# Shaping a nanobody against gamma-parvin

Target, the calponin-homology domain of mouse gamma-parvin: EELQKVLMEWINTTLLPEHIVVRSLEEDMFDGLILHHLFQKLASLKLEVEEISLTSASQRHKLGVILEAVNQNLQVEEKQAKWSVETIFNKDLLATLHLLVALAKRFQ

Starting nanobody: QLQLVESGGGLVQAGGSLRLSCTASGSTGDMGWFRQGPGKEREFVAYIRAGNGNTYYADSVKGRFTISRDNAKNTLYLQMNSLKSEDTAVYYCAAQDSYDLDEAVWGKGTRVTVSS

This is the structural model for those sequences.
């Protein structure tokens, strides 16, 4: 609960210029939309993915592209990561927290 | 079957404003506006998330366009201000089907022409 609050404040501060507000970590992160903006901002890069995906299949694909880029930046092998496309897309709070903590440690 | 009907398109001078509407025949998930200009591929314009109402915009329209939703009327809006000739396109409403999240539903489009 305290960790979720701290992470949410960090994300909302980081994305303030984008006018994006996160109100639930796992509910808002699952399809890659927020993570797309967050990672591009943190890493100062542009990913070659569609900005909006309207189907679960396309959302899952987009999330996969983004997580591959994130894992490379964090130097984390997919096998060893405590998160995956499946866990994030299924709104697993623990996996979502592990991902966000890793990003916060890397870019805070 | 979910159906989306756009309206509000037309001819407008550069610098002008126009408001597009999209009425849904039933319950929807997330909704958005896309557009296709002459000789171009369809591109994202604006998007609104169903649960929390968060909005997202393409960089080319940020600060000029506003997406909003009236759930009581099942209607999505796009307020377009400070229009440029580059905004000339057929504008499409799209929605995620609330009963089948692997299905996206598209309207037939409404044409917006911005004259210089």
């Amino acid at each position: 609960e305290e960790l979720q609050k701290v992470l949410m404040e960090w994300i909302n501060t980081t994305l303030l210029p984008e006018h994006i507000v996160v109100r639930s970590l796992e509910e808002d992160m699952f399809d890659g939309l927020i993570l797309h903006h967050l990672f591009q901002k943190l890493a100062s890069l542009k990913l070659e993915v569609e900005e909006i995906s309207l189907t679960s299949a396309s959302q899952r694909h987009k999330l996969g592209v983004i997580l591959e880029a994130v894992n490379q930046n964090l130097q984390v092998e997919e096998k060893q990561a405590k998160w995956s496309v499946e866990t994030i897309f299924n709104k697993d709070l623990l996996a979502t927290l592990h991902l966000l903590v890793a990003l916060a440690k890397r870019f805070q | 079957q979910l159906q989306l009907v756009e309206s509000g398109g037309g001819l407008v001078q550069a610098g002008g404003s126009l408001r597009l509407s999209c009425t849904a025949s039933g319950s929807t998930g997330d909704m958005g506006w896309f557009r296709q200009g002459p000789g171009k591929e369809r591109e994202f314009v604006a998007y609104i998330r169903a649960g929390n109402g968060n909005t997202y915009y393409a960089d080319s329209v940020k600060g000029r366009f506003t997406i909003s939703r009236d759930n009581a009327k099942n209607t999505l809006y796009l307020q377009m201000n400070s229009l440029k000739s580059e905004d000339t396109a057929v504008y499409y409403c799209a929605a995620q089907d609330s009963y089948d999240l692997d299905e996206a539903v598209w309207g037939k489009g409404t044409r917006v022409t911005v004259s210089s």

The site on the target combined acidic residues (E18, D28, D31), hydrophobic side chains (I20, F30, L33, I34, I52, L54) and accessible backbone from L54 to A57. Nanobody residues are numbered sequentially, without an antibody scheme. All structures and outcomes here were computed, so they are plausible but untested predictions.

## The acidic patch and the exposed backbone

The first candidate carried N54T, replacing an asparagine that hydrogen-bonded to the backbone of target V21. Given this mutation, the variant was expected to surpass the starting nanobody in binding, and it became the best design so far. The threonine lay against target D28 and hydrogen-bonded to it, suggesting that a short hydroxyl side chain suited this carboxylate.

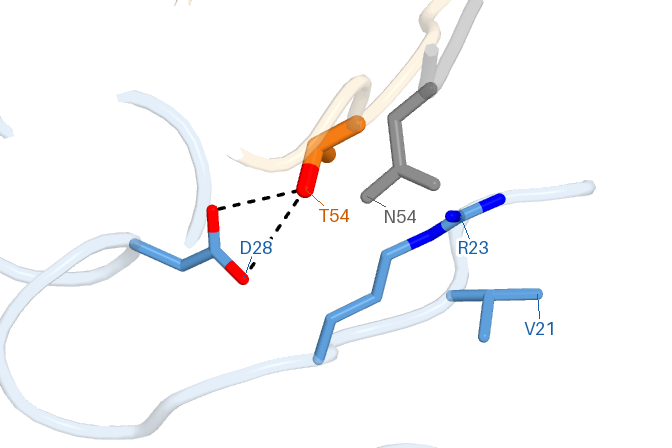
N54T near target V21, R23 and D28, with the old side chain gray, the new one orange and target residues blue. These views use one predicted model apiece and draw its polar contacts as dashes; the text counts only contacts that most of the models share.

R49Y replaced an arginine that formed salt bridges with target D28 and D31. Checked computationally, it looked like a downgrade and was dropped. The tyrosine contacted target F30 and L33 and hydrogen-bonded to D31, which in this background apparently did not repay the lost charge pairing.

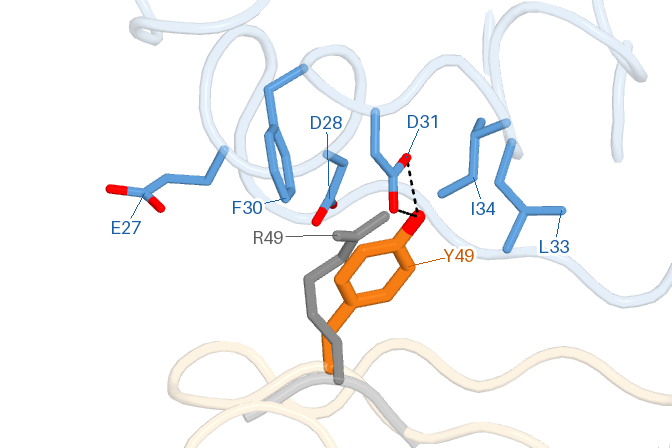
R49Y beside target D28, F30, D31 and L33.

L101P altered a leucine whose backbone hydrogen-bonded to that of target S56. What it did, basically, was leave predicted binding as it was, so leucine stayed. Proline preserved the backbone bond, which probably depended little on the side chain.

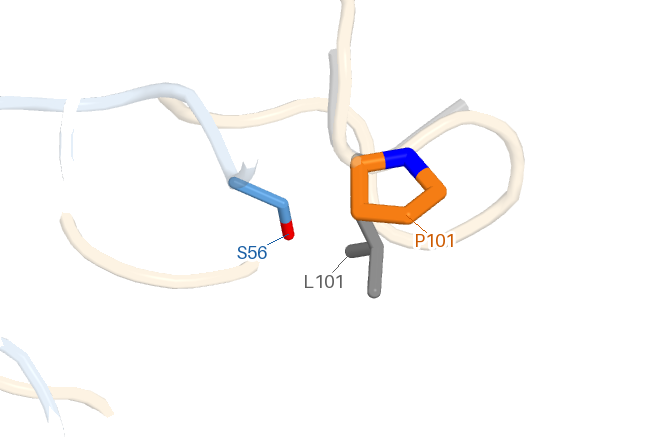
L101P beside target S56.

The next candidate paired R49Y with S98L, changing the arginine at target D28 and D31 and a serine with no lasting target contact. The pair pushed predicted binding sharply downward and was discarded. The complex could not be modelled reliably, so contacts offered no explanation.

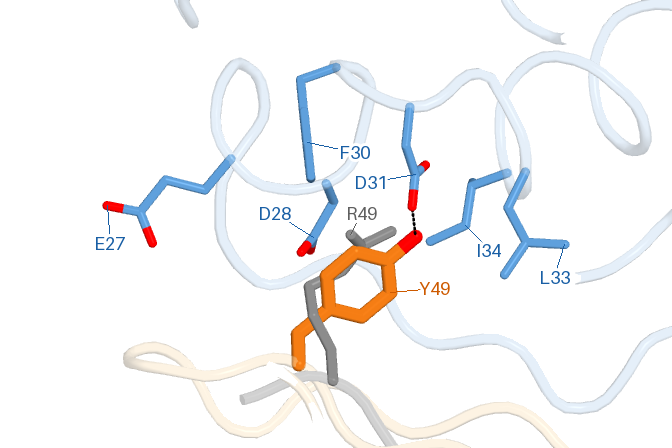
R49Y near target D28, F30 and D31.

N52S and L101K came together. Binder N52 had hydrogen-bonded to target D28 and, through its backbone, R23, while binder L101 held target S56. In this variant, the modelled association was stronger than in the best design so far, and both mutations were kept. Serine retained the bond to target D28 and lysine the backbone bond to S56. No new contact explained the gain, and neither mutation could be credited alone.

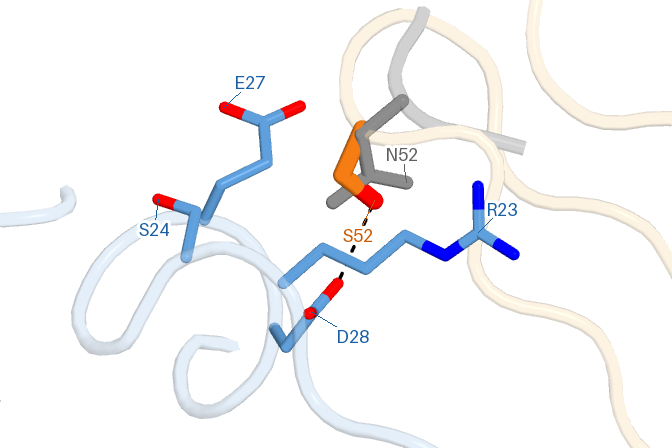
N52S among target R23, S24, E27 and D28.

## The hydrophobic surface and its borders

Y47S and D102L replaced a tyrosine resting on target L33, I52 and L54 and an aspartate hydrogen-bonded to the backbone of target A57. Given these mutations, the candidate was expected to bind far less well than the best design so far, and it was dropped. Serine only grazed target I52, and leucine only grazed T55. Lost aromatic packing and the lost hydrogen bond could each have contributed.

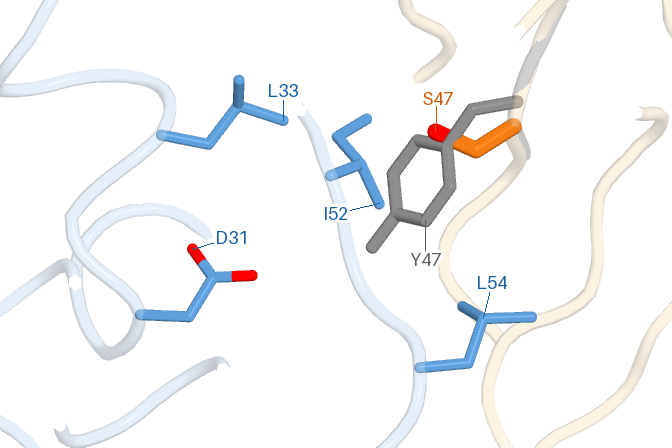
Y47S facing target L33, I52 and L54.

R49L with T54L changed the arginine paired with target D28 and D31 and the threonine bonded to D28. In silico, this looked like a step down, and neither was kept. Both leucines found packing, position 49 against target D28 and F30, and position 54 against target V22, D28 and I34. Covering a carboxylate while removing its polar partners was probably costly.

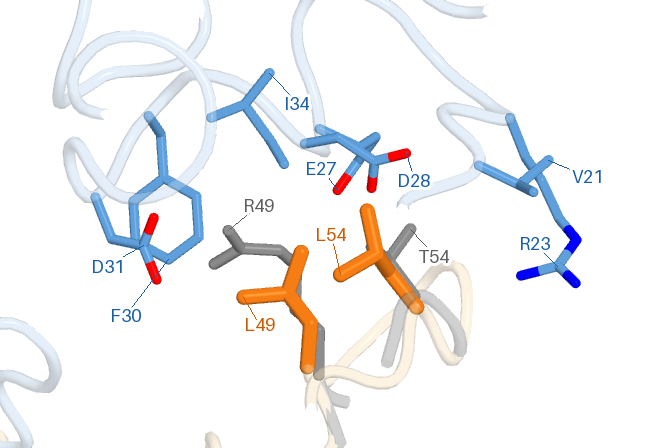
R49L and T54L around target D28, F30, D31 and I34.

Another candidate combined R49Y with E103L, replacing the same salt-bridging arginine and a glutamate that brushed target T55. What the pair did was boost predicted binding, and both were carried forward. The tyrosine lay against target F30, D31 and I34 and hydrogen-bonded to D31, while the leucine still only brushed T55. Binder Y47, T54 and Q96 gained hydrogen bonds to target Q59, the R23 backbone and S56, respectively. Since R49Y alone had fared worse, its value may have depended on E103L or on the intervening N52S and L101K.

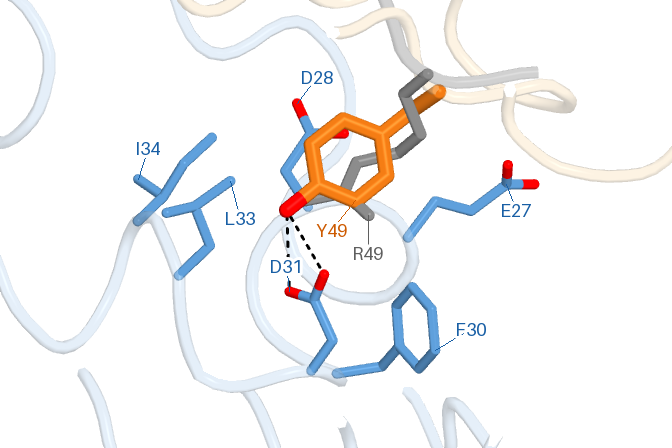
R49Y alongside target F30, D31 and I34.

Q96Y replaced a glutamine that rested on target L54 and hydrogen-bonded to its backbone and to S56. Basically, it drove predicted binding far downward, so glutamine stayed. The tyrosine bonded to target Q59 and the backbone of S53, L54 and T55, but binder Y47 lost its hold on target L54 and Q59. The larger ring may have made its contacts at this neighbor's expense.

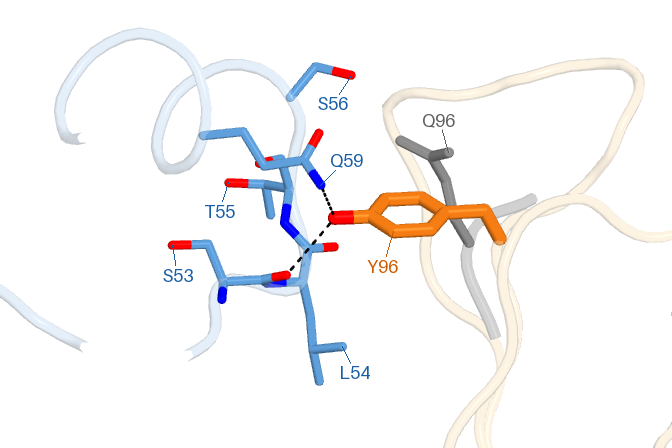
Q96Y beside target S53, L54, T55, S56 and Q59.

D30E lengthened a binder aspartate lying near the like charge of target D31. In this variant, computed binding was about as strong as in the best design so far, which was retained. The glutamate no longer sat close to that charge but only skimmed target F30, L54 and Q59, suggesting a peripheral position.

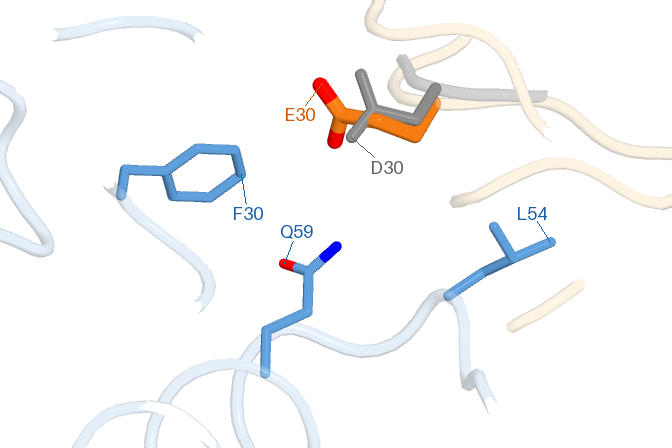
D30E near target F30, L54 and Q59.

## From target R23 to H37

S52Q and K101P changed a serine hydrogen-bonded to target D28 and a lysine whose backbone held target S56. Given both, the candidate was expected to fall short of the best design so far and was set aside. Glutamine leaned on target R23 without bonding to D28, and proline kept only part of the bonding to S56. Either loss might have mattered, although proline had earlier been a neutral replacement for leucine.

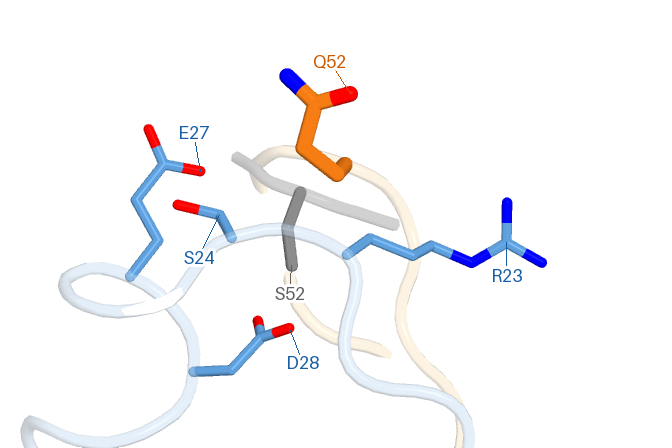
S52Q near target R23 and D28.

Y56N replaced a tyrosine that spanned target I20, L33, H37 and I52 and hydrogen-bonded to H37. Checked in the model, it looked like a downgrade, and tyrosine stayed. Asparagine still bonded to target H37 but packed only against L33, so the ring's broad nonpolar contact was probably what counted.

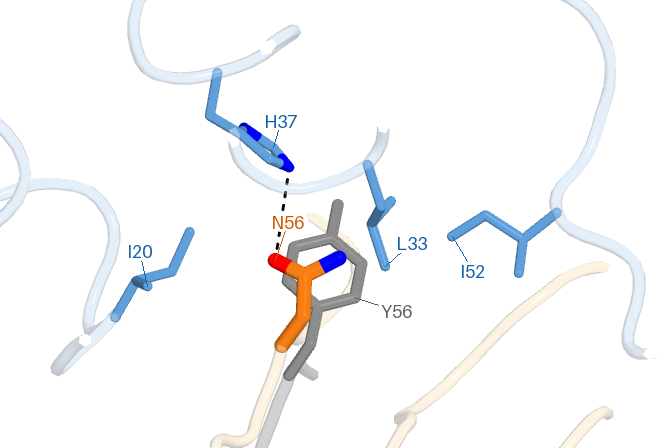
Y56N among target I20, L33, H37 and I52.

Y49K with A95G replaced the tyrosine at target F30, D31 and I34 and an alanine lightly touching target L54. Their predicted effect was to reduce binding greatly, and both were dropped. Lysine formed a salt bridge with target D31 but lacked the ring's packing on F30 and I34, and glycine made no stable contact. Binder Q96 also lost its bond to the target L54 backbone, perhaps because the adjacent glycine loosened the chain.

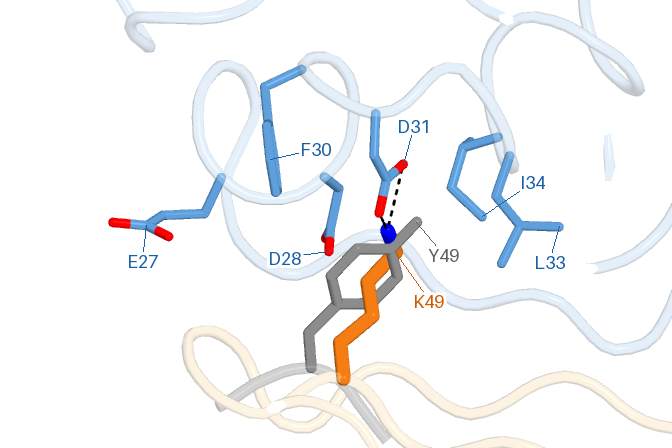
Y49K near target D28, F30, D31 and I34.

D30G and S52A removed the acid near target D31 and the hydroxyl bonded to target D28. Together they moved predicted binding essentially nowhere and were not adopted. Glycine scarcely reached target L54, while alanine rested on target R23 and bonded to it through its own backbone. These contacts, or relief of charge repulsion, may have offset the lost hydrogen bond.

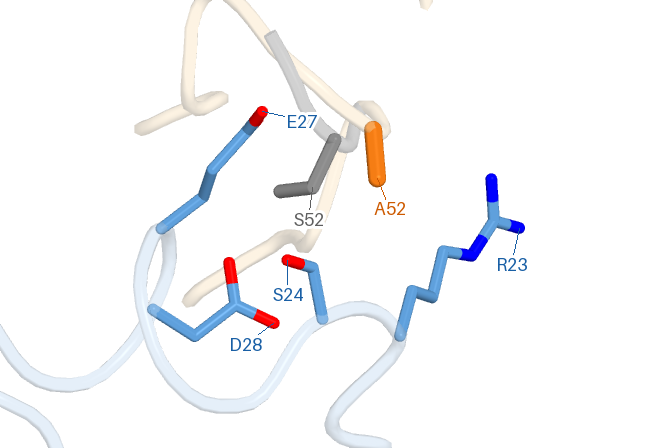
S52A beside target R23 and D28.

S52G and G53L changed that same serine at target D28 and a glycine just touching target R23. In this variant, the predicted association was far weaker than in the best design so far, and it was discarded. Leucine settled against target R23, but position 52 lost steady contact and binder T54 lost its bond to the R23 backbone. Relocating a glycine may have reshaped the binder loop.

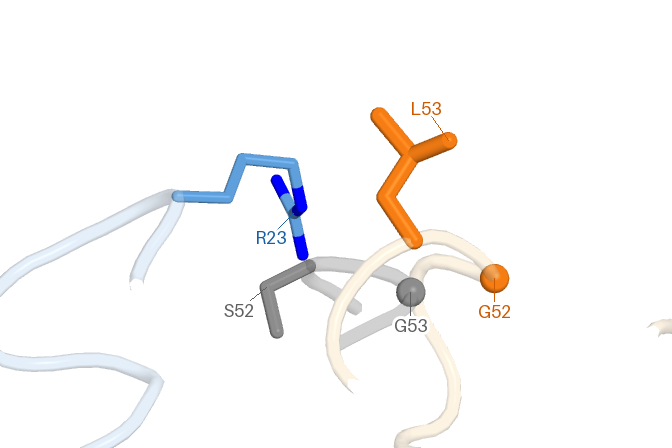
S52G and G53L near target R23, with the old binder overlaid on the new pose.

## The polar contacts at target S56 and D28

K101Q and D102H altered residues that hydrogen-bonded to target S56 and the A57 backbone, respectively. Given the pair, binding was expected to fall below that of the best design so far, and neither was kept. Glutamine preserved the backbone bonds, whereas histidine switched to target S56 and binder Q96 lost its bond there. That rearrangement was a plausible cause, though neither mutation was tried alone.

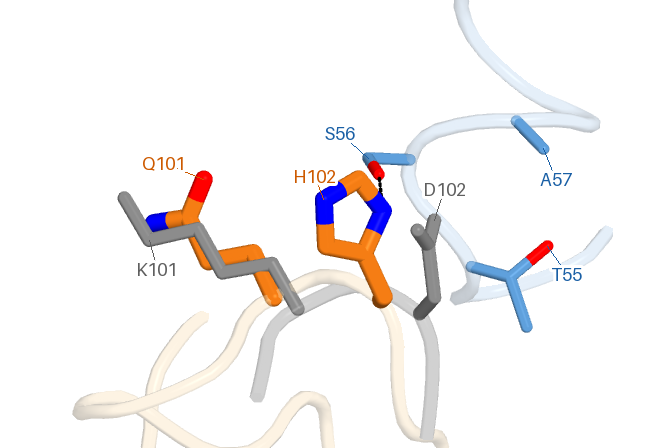
K101Q and D102H along target T55, S56 and A57.

T54R and K101D replaced the threonine bonded to target D28 and the R23 backbone, and the lysine at target S56. In silico, they looked like a large downgrade and were dropped. Arginine formed a salt bridge with target D28 but approached positively charged R23, and binder S52 lost its bond to D28. Aspartate still bonded to target S56. Crowding, repulsion or the charge reversal at 101 could have outweighed the new salt bridge.

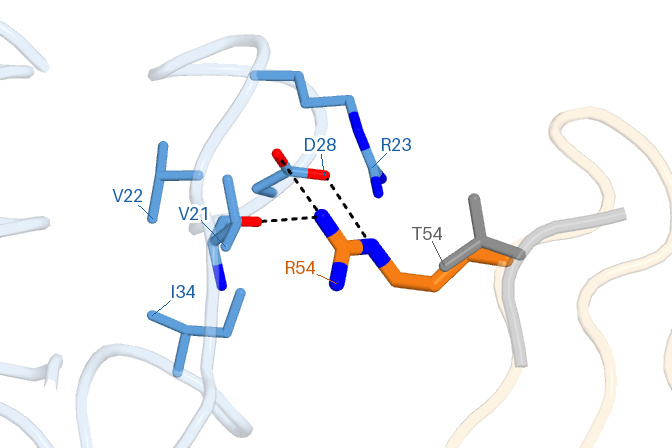
T54R near target V21, R23 and D28, with the old binder overlaid on the new pose.

## The whole interface

The best design overall carried R49Y, N52S, N54T, L101K and E103L, and was predicted to bind far better than the start, with a confidently modelled interface.

Its sequence: QLQLVESGGGLVQAGGSLRLSCTASGSTGDMGWFRQGPGKEREFVAYIYAGSGTTYYADSVKGRFTISRDNAKNTLYLQMNSLKSEDTAVYYCAAQDSYDKDLAVWGKGTRVTVSS

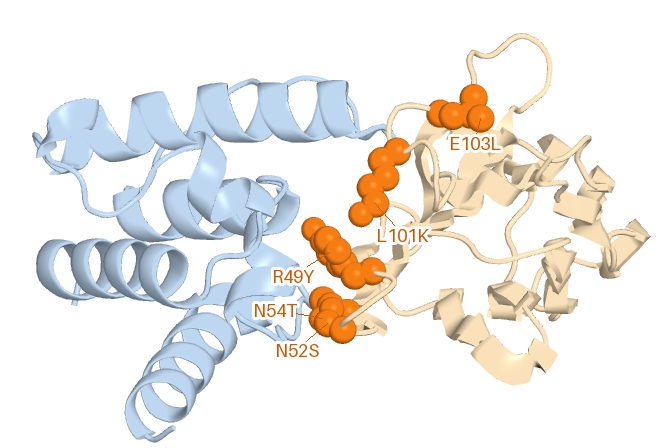
The final complex, with the target pale blue, the binder pale orange and side chains that differ from the start as orange spheres.

The predictions favored tyrosines at binder positions 47, 49 and 56, covering the target's hydrophobic surface while hydrogen-bonding to its Q59, D31 and H37, although Y49 was favored only alongside other mutations. They also favored small hydroxyl side chains at 52 and 54 for target D28, and binder Q96, the backbone of K101 and D102 along target L54 to A57. Binder F44 on target I52 and binder K62 at target E18 completed the interface but were never varied, while position 30 tolerated change.

The predictions disfavored candidates that shrank the tyrosines, put bulky residues at 52 to 54 or at 96, or replaced D102. An added salt bridge or hydrogen bond was no assurance of better modelled binding when neighboring contacts were lost.